# A nanobody against a fungal inhibitor I9 domain

A phenylalanine marked out this site, sitting just beyond a strand in a loop that also carried a leucine and an isoleucine. Alongside that hydrophobic patch, the target offered a largely polar set of strands and a C-terminal tail. The target was an inhibitor I9 domain-containing protein from Eurotiomycetes, and the binder was a nanobody.

Target sequence: MPLYNVTLKENASPEELTKAKDKAKSDGGEIKHEFTLIKGFTVEFPEDKVGVLQTNDHIHVEQDGEVKTQ

Starting nanobody: EVQLVESGGGVVQPGGSLRLSCAASGFTFSTSMLHWVRQAPGKGPEWVSSIYVKTGNTLYADSVKGRFTISRDNSKNTLYLQMNSLRPEDTALYYCARTDRIYDTEDGIPRYAEYSSQGTLVTVSS

Computed backbone of the complex, before any changes:
Amino acid sequence: MPLYNVTLKENASPEELTKAKDKAKSDGGEIKHEFTLIKGFTVEFPEDKVGVLQTNDHIHVEQDGEVKTQ
Amino acid sequence: EVQLVESGGGVVQPGGSLRLSCAASGFTFSTSMLHWVRQAPGKGPEWVSSIYVKTGNTLYADSVKGRFTISRDNSKNTLYLQMNSLRPEDTALYYCARTDRIYDTEDGIPRYAEYSSQGTLVTVSS
């Protein structure tokens, strides 16, 4: 499953980030990292369902890059 | 060694403009996720803007939308923030930050580099 960066838009409350995490988990995603410098997280998520995440007007979703396993 | 070094801060009158620079080294700039963050006196950090350098996609806080422009120059490994129509409430320490995926563990856990610079002071006063 691809990894996606999910970031909170500035006009949204912290509760909207929590709702987005919960929704992503319920749709079959797994939270892999929570950022500390910005309001966001990364989630391993089914590519065929990414459109559901993107319907949330409070977040921005960007597919993460590939890296080597270490 | 990873470094983020910003410059361009100063004192400016309301309605004025400044351009901040953030020179980067020690990591792959062209695929980075980079940010501007500010901290006003006596307040916590406030996200300002982000750029996904690879795609060129940008994000802005509502308070700066239409006035600030984030950009980059891949040939100089430099992030910019063009700040126009500055207001007294824009007074803050401005710093750049990086949140990049750097490797995955053998168990498939992604590890991120989250670095921030020291900051450059912007003061908007008449």

Every structure and outcome here was computed, and none was measured. A script chose the mutations and applied them to the incumbent, meaning the best design up to that point. Numbering is sequential along each chain rather than by an antibody scheme. Target residues are always identified as such, and all others belong to the nanobody.

## Design 1

M33V+T55L+N57F was predicted to be damaging. In the starting design, Met33 lay against target Asn5 and Phe35, while Thr55 and Asn57 hydrogen-bonded to target Glu62. Leucine and phenylalanine side chains cannot make those bonds, so the carboxylate may have been left short of partners. The complex could not be modelled reliably, and the starting design stayed.

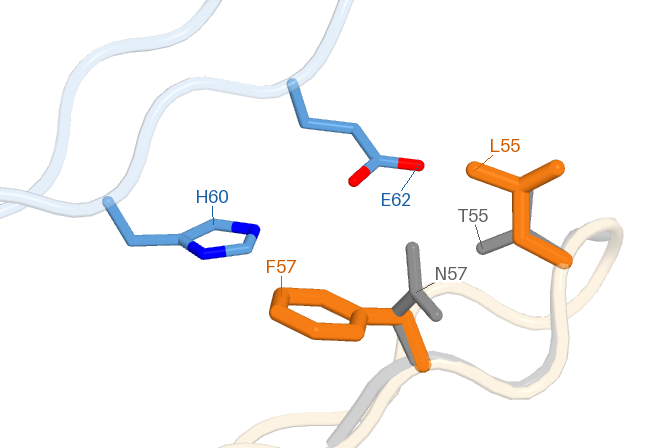
N57F and T55L overlaid on the incumbent's pose, with old side chains gray, new ones orange, and target His60 and Glu62 blue. The close-ups each come from a single predicted structure, whose polar contacts are dashed; the text follows the consensus of the predictions, so the two can differ.

## Design 2

The prediction for I102V+Y103D+Y112G was damaging too. Tyr112 had rested on target His33, Phe35 and Thr42 and hydrogen-bonded to target Asp64, while Ile102 and Tyr103 met the target's tail. Removing the whole side chain at 112 looked like the greatest loss, but no dependable binding mode emerged to confirm it.

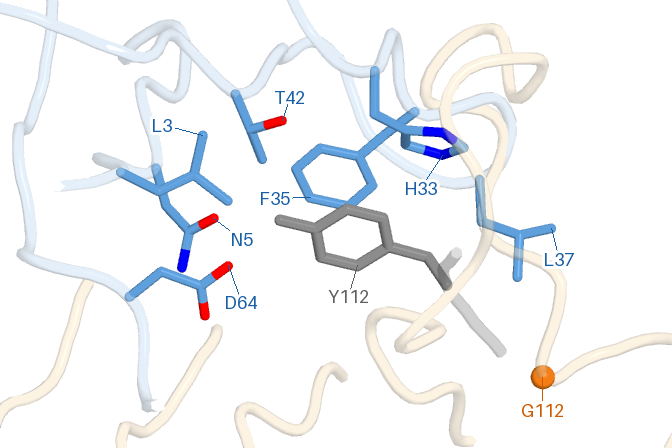
Y112G overlaid on the incumbent's pose, near target His33, Phe35, Thr42 and Asp64.

## Design 3

M33F+D100G+A113S was predicted to be strongly advantageous and became the incumbent. Phe33 kept methionine's contact with target Asn5 and exchanged target Phe35 for Thr7 on the same strand as that asparagine. Asp100 had lacked a steady partner, whereas Gly100 grazed target Asn5, Phe35, Thr42 and Asp64. Ser113 just reached target His33.

The nanobody also shifted. Phe27 and Thr28 now met target Val67, and Gly26 made a backbone hydrogen bond with target Gln70. In exchange, Arg101 left target Val67, Tyr112 left target Thr42, and Glu114 lost its hydrogen bond to target His33.

Plausibly, a flat ring suited the strand surface, and removing a carboxylate near target Asp64 allowed a closer approach. The mutations arrived together, however, so none could take the credit alone.

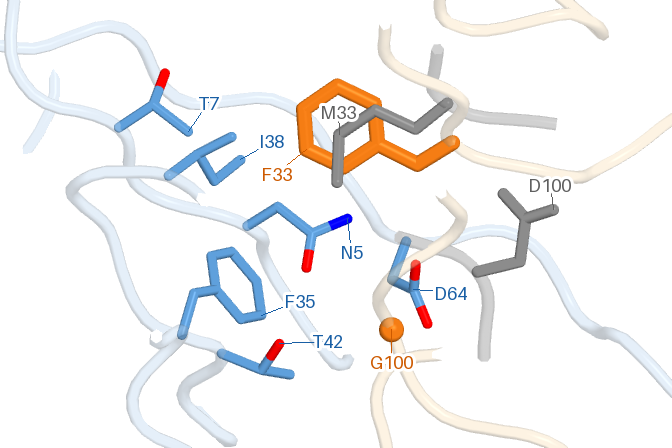
M33F and D100G among target Asn5, Thr7, Phe35 and Asp64.

## Design 4

Against the new incumbent, F27Y+L59D+R98P was predicted to be severely damaging. Phe27 had covered target Val67, which Arg98 also brushed, and Leu59 had leaned on target His60. The variant had no trustworthy placement. Aspartate probably gave up the packing at 59, and proline may have distorted the base of CDR3, the long binding loop.

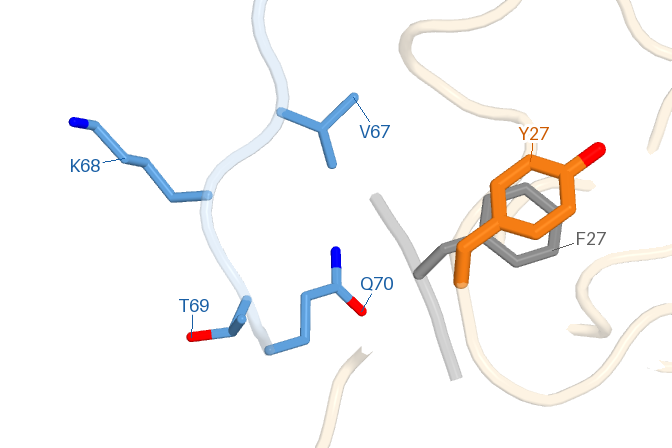
F27Y beside target Val67, Lys68, Thr69 and Gln70.

## Design 5

N57G+Y103N+E114F came out as highly damaging in the prediction, with no convincing complex. Glu114 had nestled against target His33, Phe35, Thr36 and Leu37, hydrogen-bonding to the threonine's side chain and the loop's backbone. Phenylalanine could supply bulk but none of those bonds. Glycine also removed the Asn57 side chain that had bonded to target Glu62, and asparagine replaced a ring lying on target Lys68.

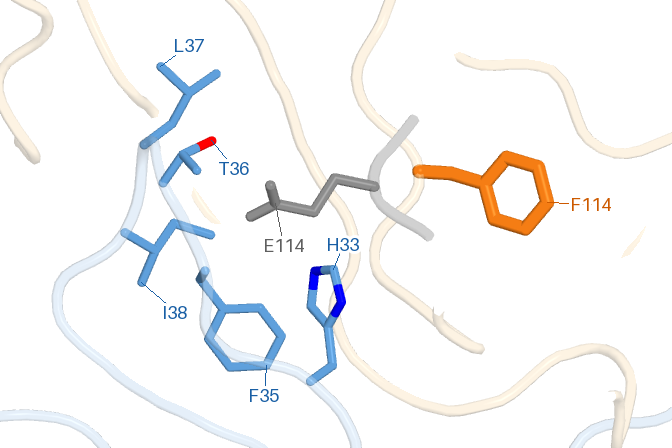
E114F at target His33, Phe35, Thr36 and Leu37.

## Design 6

For T31V+G100D+Y112N, the predicted effect was very damaging. Thr31 had hydrogen-bonded to the backbone of target Glu66, and valine has a similar shape without the hydroxyl. Tyr112 had covered target Leu3, Lys32 and His33. The result fitted the idea that aspartate was unwelcome at 100, although the accompanying mutations and an uncertain pose left that unproven.

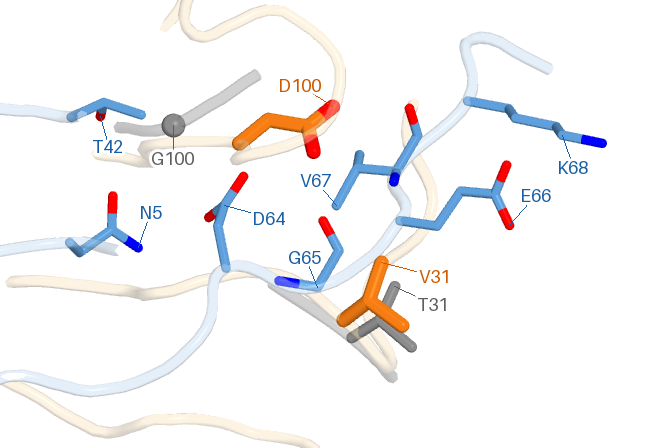
G100D and T31V overlaid on the incumbent's pose, near target Asp64, Gly65 and Glu66.

## Design 7

T55K+R101K+E114D was predicted to be strongly damaging. Much of the interface looked reasonable: Lys55 replaced a hydrogen bond to target Glu62 with a salt bridge, and Lys101 met target Leu3 as arginine had. Yet the bond from the backbone at 101 to target Asp64 disappeared, as did the packing of Tyr52 on target Asn5 and of Asn57 on target Glu62.

Asp114 gained a hydrogen bond to target His33 but lost target Phe35 and the bond to the backbone of target Leu37. Being one methylene shorter, it may have lacked the reach this loop required.

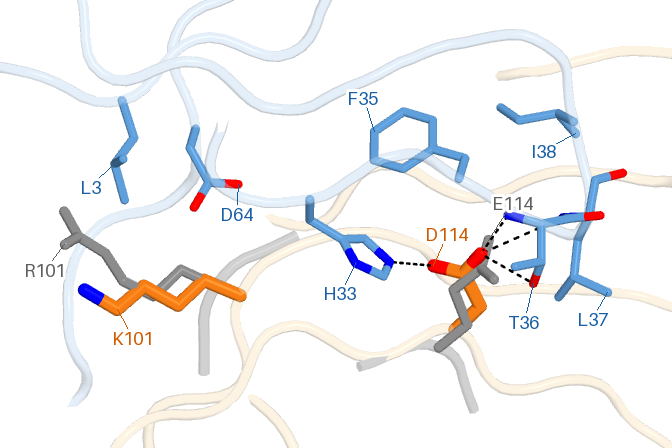
E114D and R101K with target Leu3, His33, Thr36, Leu37 and Asp64.

## Design 8

A heavily damaging effect was predicted for G26Q+T28W+R101I, and its orientation remained unresolved. All the replaced residues had made hydrogen bonds through their backbones: Gly26 to target Gln70, Thr28 to target Lys68, and Arg101 to target Asp64. Such bonds can survive substitution, but bulkier or branched side chains may have pushed the main chains apart.

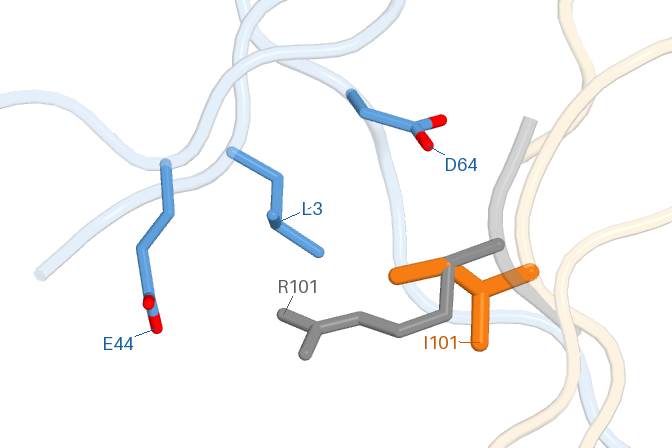
R101I near target Leu3, Glu44 and Asp64.

## Design 9

F33Y+Y52R+S113A was predicted to be severely damaging. Phe33 and Tyr52 had together covered target Asn5, Thr7 and Glu62, while Ser113 only skimmed target His33. An added hydroxyl at 33 or a flexible charge at 52 could have disrupted that aromatic cover, though the model was too uncertain to say which.

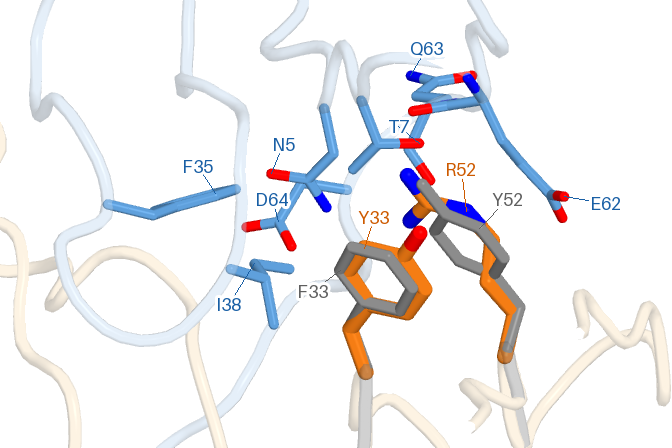
Y52R and F33Y overlaid on the incumbent's pose, facing target Asn5, Thr7 and Glu62.

## Design 10

With Y52K+I102F+E114L, the prediction was again very damaging, and no clear docking geometry appeared. Lysine removed the ring at 52, and phenylalanine enlarged Ile102, which had fitted against target Val67, Lys68 and Thr69. Leucine at 114 might seem a natural partner for a hydrophobic loop, but it could not replace glutamate's hydrogen bonds.

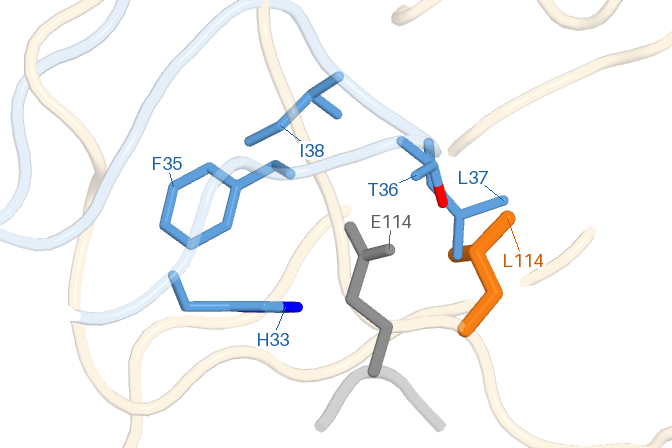
E114L overlaid on the incumbent's pose, beside target Phe35, Thr36 and Leu37.

## Design 11

S32M+I102M+E114Y was computed to be highly damaging. Ser32 had sat at the fringe of target Val67, with Ile102 packed against the same residue, so the longer methionines may have crowded the tail. Tyrosine's hydroxyl, at the far end of a rigid ring, was probably a poor substitute for the Glu114 carboxylate. No reliable structure was available to test either idea.

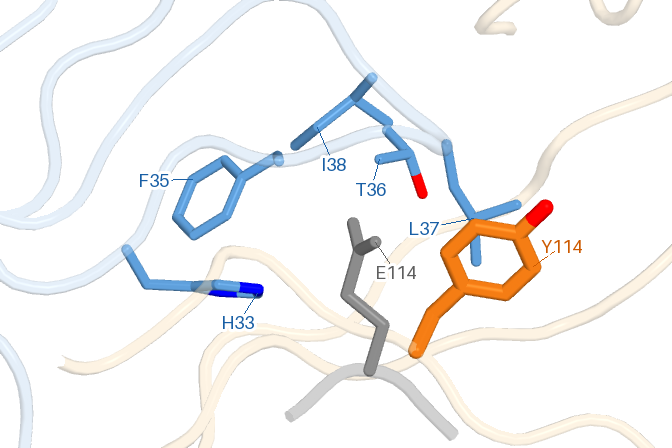
E114Y overlaid on the incumbent's pose, near target His33, Phe35 and Thr36.

## Design 12

T55R+T99L+Y103D had a strongly damaging predicted effect and gave no settled pose. Thr55 had bonded to target Glu62, and Thr99 had touched target Phe35, where larger residues perhaps did not fit. Tyr103 had paired its backbone with target Val67 and Thr69 while resting on target Lys68. Any attraction between aspartate and that lysine was insufficient to rescue the combination.

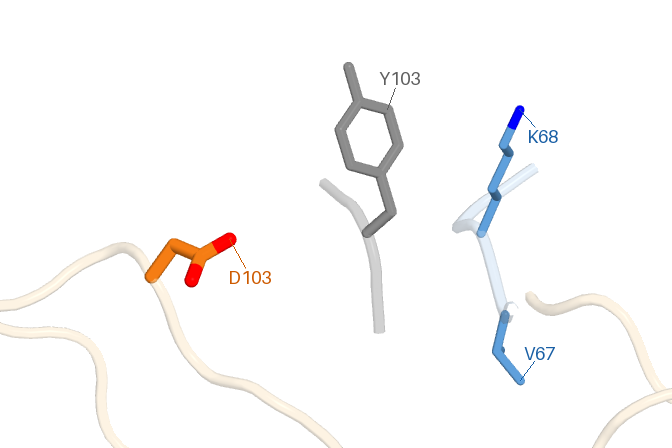
Y103D overlaid on the incumbent's pose, next to target Val67 and Lys68.

## Design 13

F27S+S113D+E114N was predicted to be severely damaging. Neither Ser27 nor Asn114 kept a steady contact, and the nanobody moved, losing the backbone bonds from Gly26 and Thr28 to the target's tail.

Asp113 did hydrogen-bond to target His33 and touch target Phe35. Phe33 also reached target Glu62, Tyr112 regained target Thr42, and Tyr115 met target Leu37. These gains apparently could not compensate for the weakened hold on the tail and the loss of glutamate's bonds to the loop.

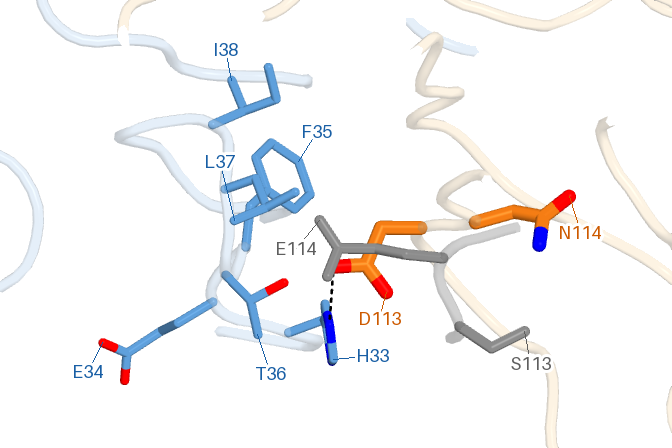
E114N and S113D along the target segment from His33 to Ile38.

## Design 14

The prediction for Y52W+I102L+Y103R was heavily damaging, with the nanobody's placement in doubt. Tryptophan may have been too large for the space Tyr52 occupied over target Asn5 and Glu62. At the tail, leucine moved the branch point of Ile102, and arginine would have put a positive charge beside target Lys68.

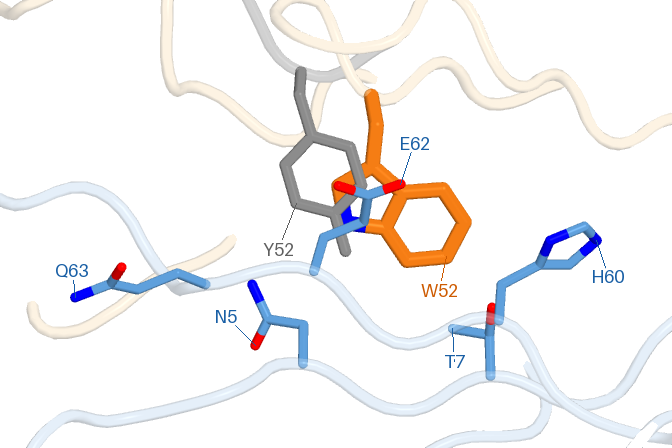
Y52W with target Asn5, Thr7, His60 and Glu62.

## Design 15

S32R+Y52H+E114I was predicted to be very damaging. It introduced a long, charged side chain near target Val67, shrank the ring over target Asn5, and removed the carboxylate that had bonded to target Thr36 and Leu37. Any of these could have explained the absence of a credible complex.

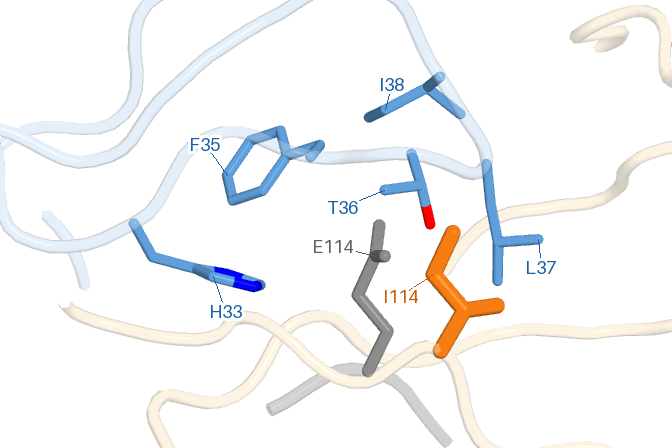
E114I overlaid on the incumbent's pose, at target Phe35, Thr36 and Leu37.

## Design 16

A severely damaging outcome was predicted for G26H+F27N+E114W, which found no well-defined position. Asparagine removed the Phe27 ring from target Val67, next to the bond between Gly26 and target Gln70. Tryptophan could not accept hydrogen bonds as Glu114 had, so the tail and loop contacts probably suffered together.

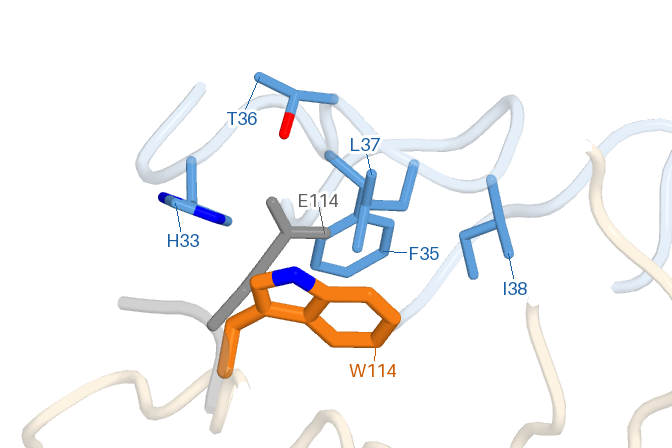
E114W beside target His33, Phe35, Thr36 and Leu37.

## Design 17

T55K+R101Y+T105D was predicted to be strongly damaging. Tyr101 nevertheless kept arginine's contacts, added packing on target Lys32, His33 and Thr42, and bonded to the backbones of target Lys32 and Glu66. Phe33 gained target Phe35, and Tyr52 and Leu59 reached target Thr7.

On the other side, Lys55 merely touched target Glu62 where threonine had hydrogen-bonded, and Asn57 stopped packing there. Position 105 lost its light contact with target Thr69, and Asp62 lost a bond to target Glu10. These losses may have mattered, but the contacts did not readily explain so large a setback.

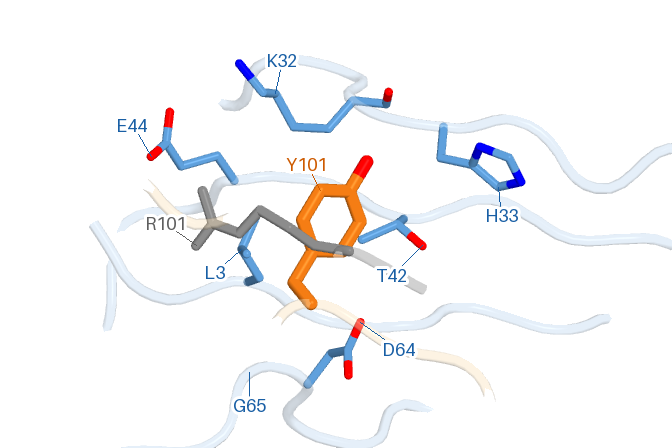
R101Y among target Leu3, Lys32, His33, Thr42 and Asp64.

## Design 18

G26H+N57H+L59S came out as highly damaging in the prediction. His26 retained the backbone bond to target Gln70, His57 retained both bonding and packing at target Glu62, and Arg98 settled onto target Val67. The visible loss was at 59, where serine no longer reached target His60. That made leucine's packing the likeliest explanation, although the histidines could have carried hidden costs.

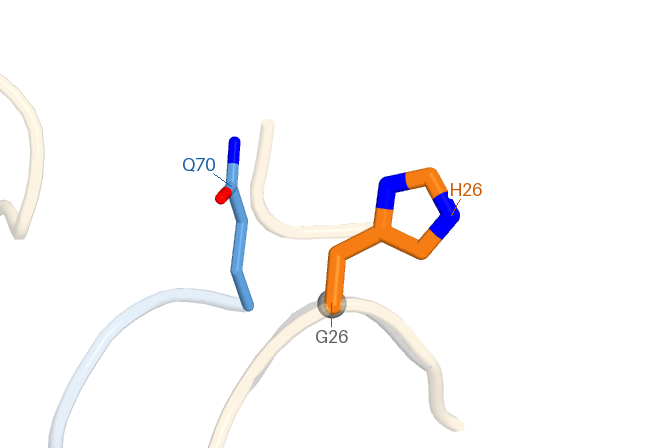
G26H next to target Gln70.

## Design 19

S32A+Y103E+D107T was predicted to be advantageous and replaced the incumbent. Ala32 grazed target Val67 as serine had, and position 107 still had no steady partner. Glu103 preserved tyrosine's backbone bonds to target Val67 and Thr69 and its packing on target Lys68, so the ring was dispensable in this combination. A negative charge near that lysine may have helped, but no salt bridge appeared, and these unchanged contacts left the gain unexplained.

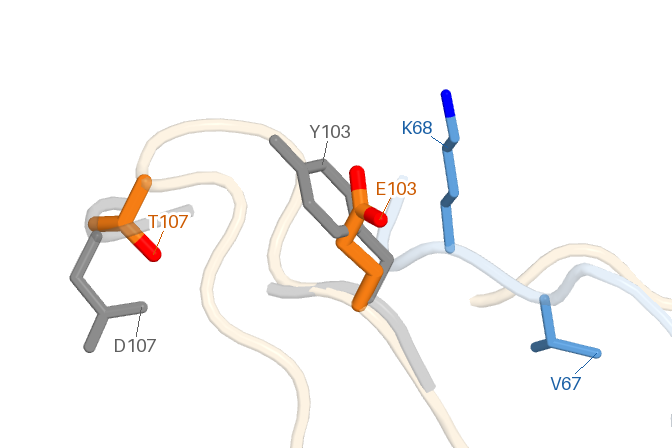
Y103E and D107T with target Val67 and Lys68.

## The resulting nanobody

Design 19 was the best overall, carrying M33F+D100G+A113S from design 3 together with S32A+Y103E+D107T. Relative to the start, these mutations were predicted to be strongly advantageous, and the interface was modelled with confidence.

Final sequence: EVQLVESGGGVVQPGGSLRLSCAASGFTFSTAFLHWVRQAPGKGPEWVSSIYVKTGNTLYADSVKGRFTISRDNSKNTLYLQMNSLRPEDTALYYCARTGRIEDTETGIPRYSEYSSQGTLVTVSS

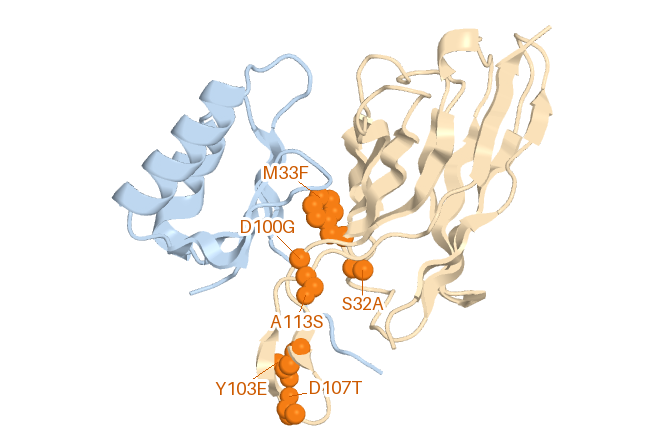
The whole final complex, with the target pale blue, the nanobody pale orange, and side chains that differ from the start as orange spheres.

## What this target wanted from a binder

At the loop around target Phe35, the predictions favored glutamate at 114, long enough to pack there while hydrogen-bonding to target Thr36 and the loop's backbone. Every design that replaced it fared far worse, even with aspartate, although other mutations always came along. Thr99 on target Phe35, His35 and Trp47 on target Ile38, and Tyr112 on target Lys32 and His33 completed that side.

Across the strands, they favored the rings of Phe33 and Tyr52, the small glycine at 100, and Leu59 against target His60. Target Glu62 was best served by the neutral donors Thr55 and Asn57, and no design with a positive charge at 55 advanced.

The target's tail was held largely by backbone hydrogen bonds from positions 26, 28, 103 and 105, supported by Thr31 and by hydrophobic Phe27 and Ile102 around target Val67. The favored combination had a small residue at 32 and glutamate at 103.

The predictions argued against combinations that exchanged hydrogen-bonding side chains for hydrophobic ones, added bulk beside the tail, or stripped the packing from 27 or 59. Extra contacts elsewhere did not make up for disturbing this arrangement.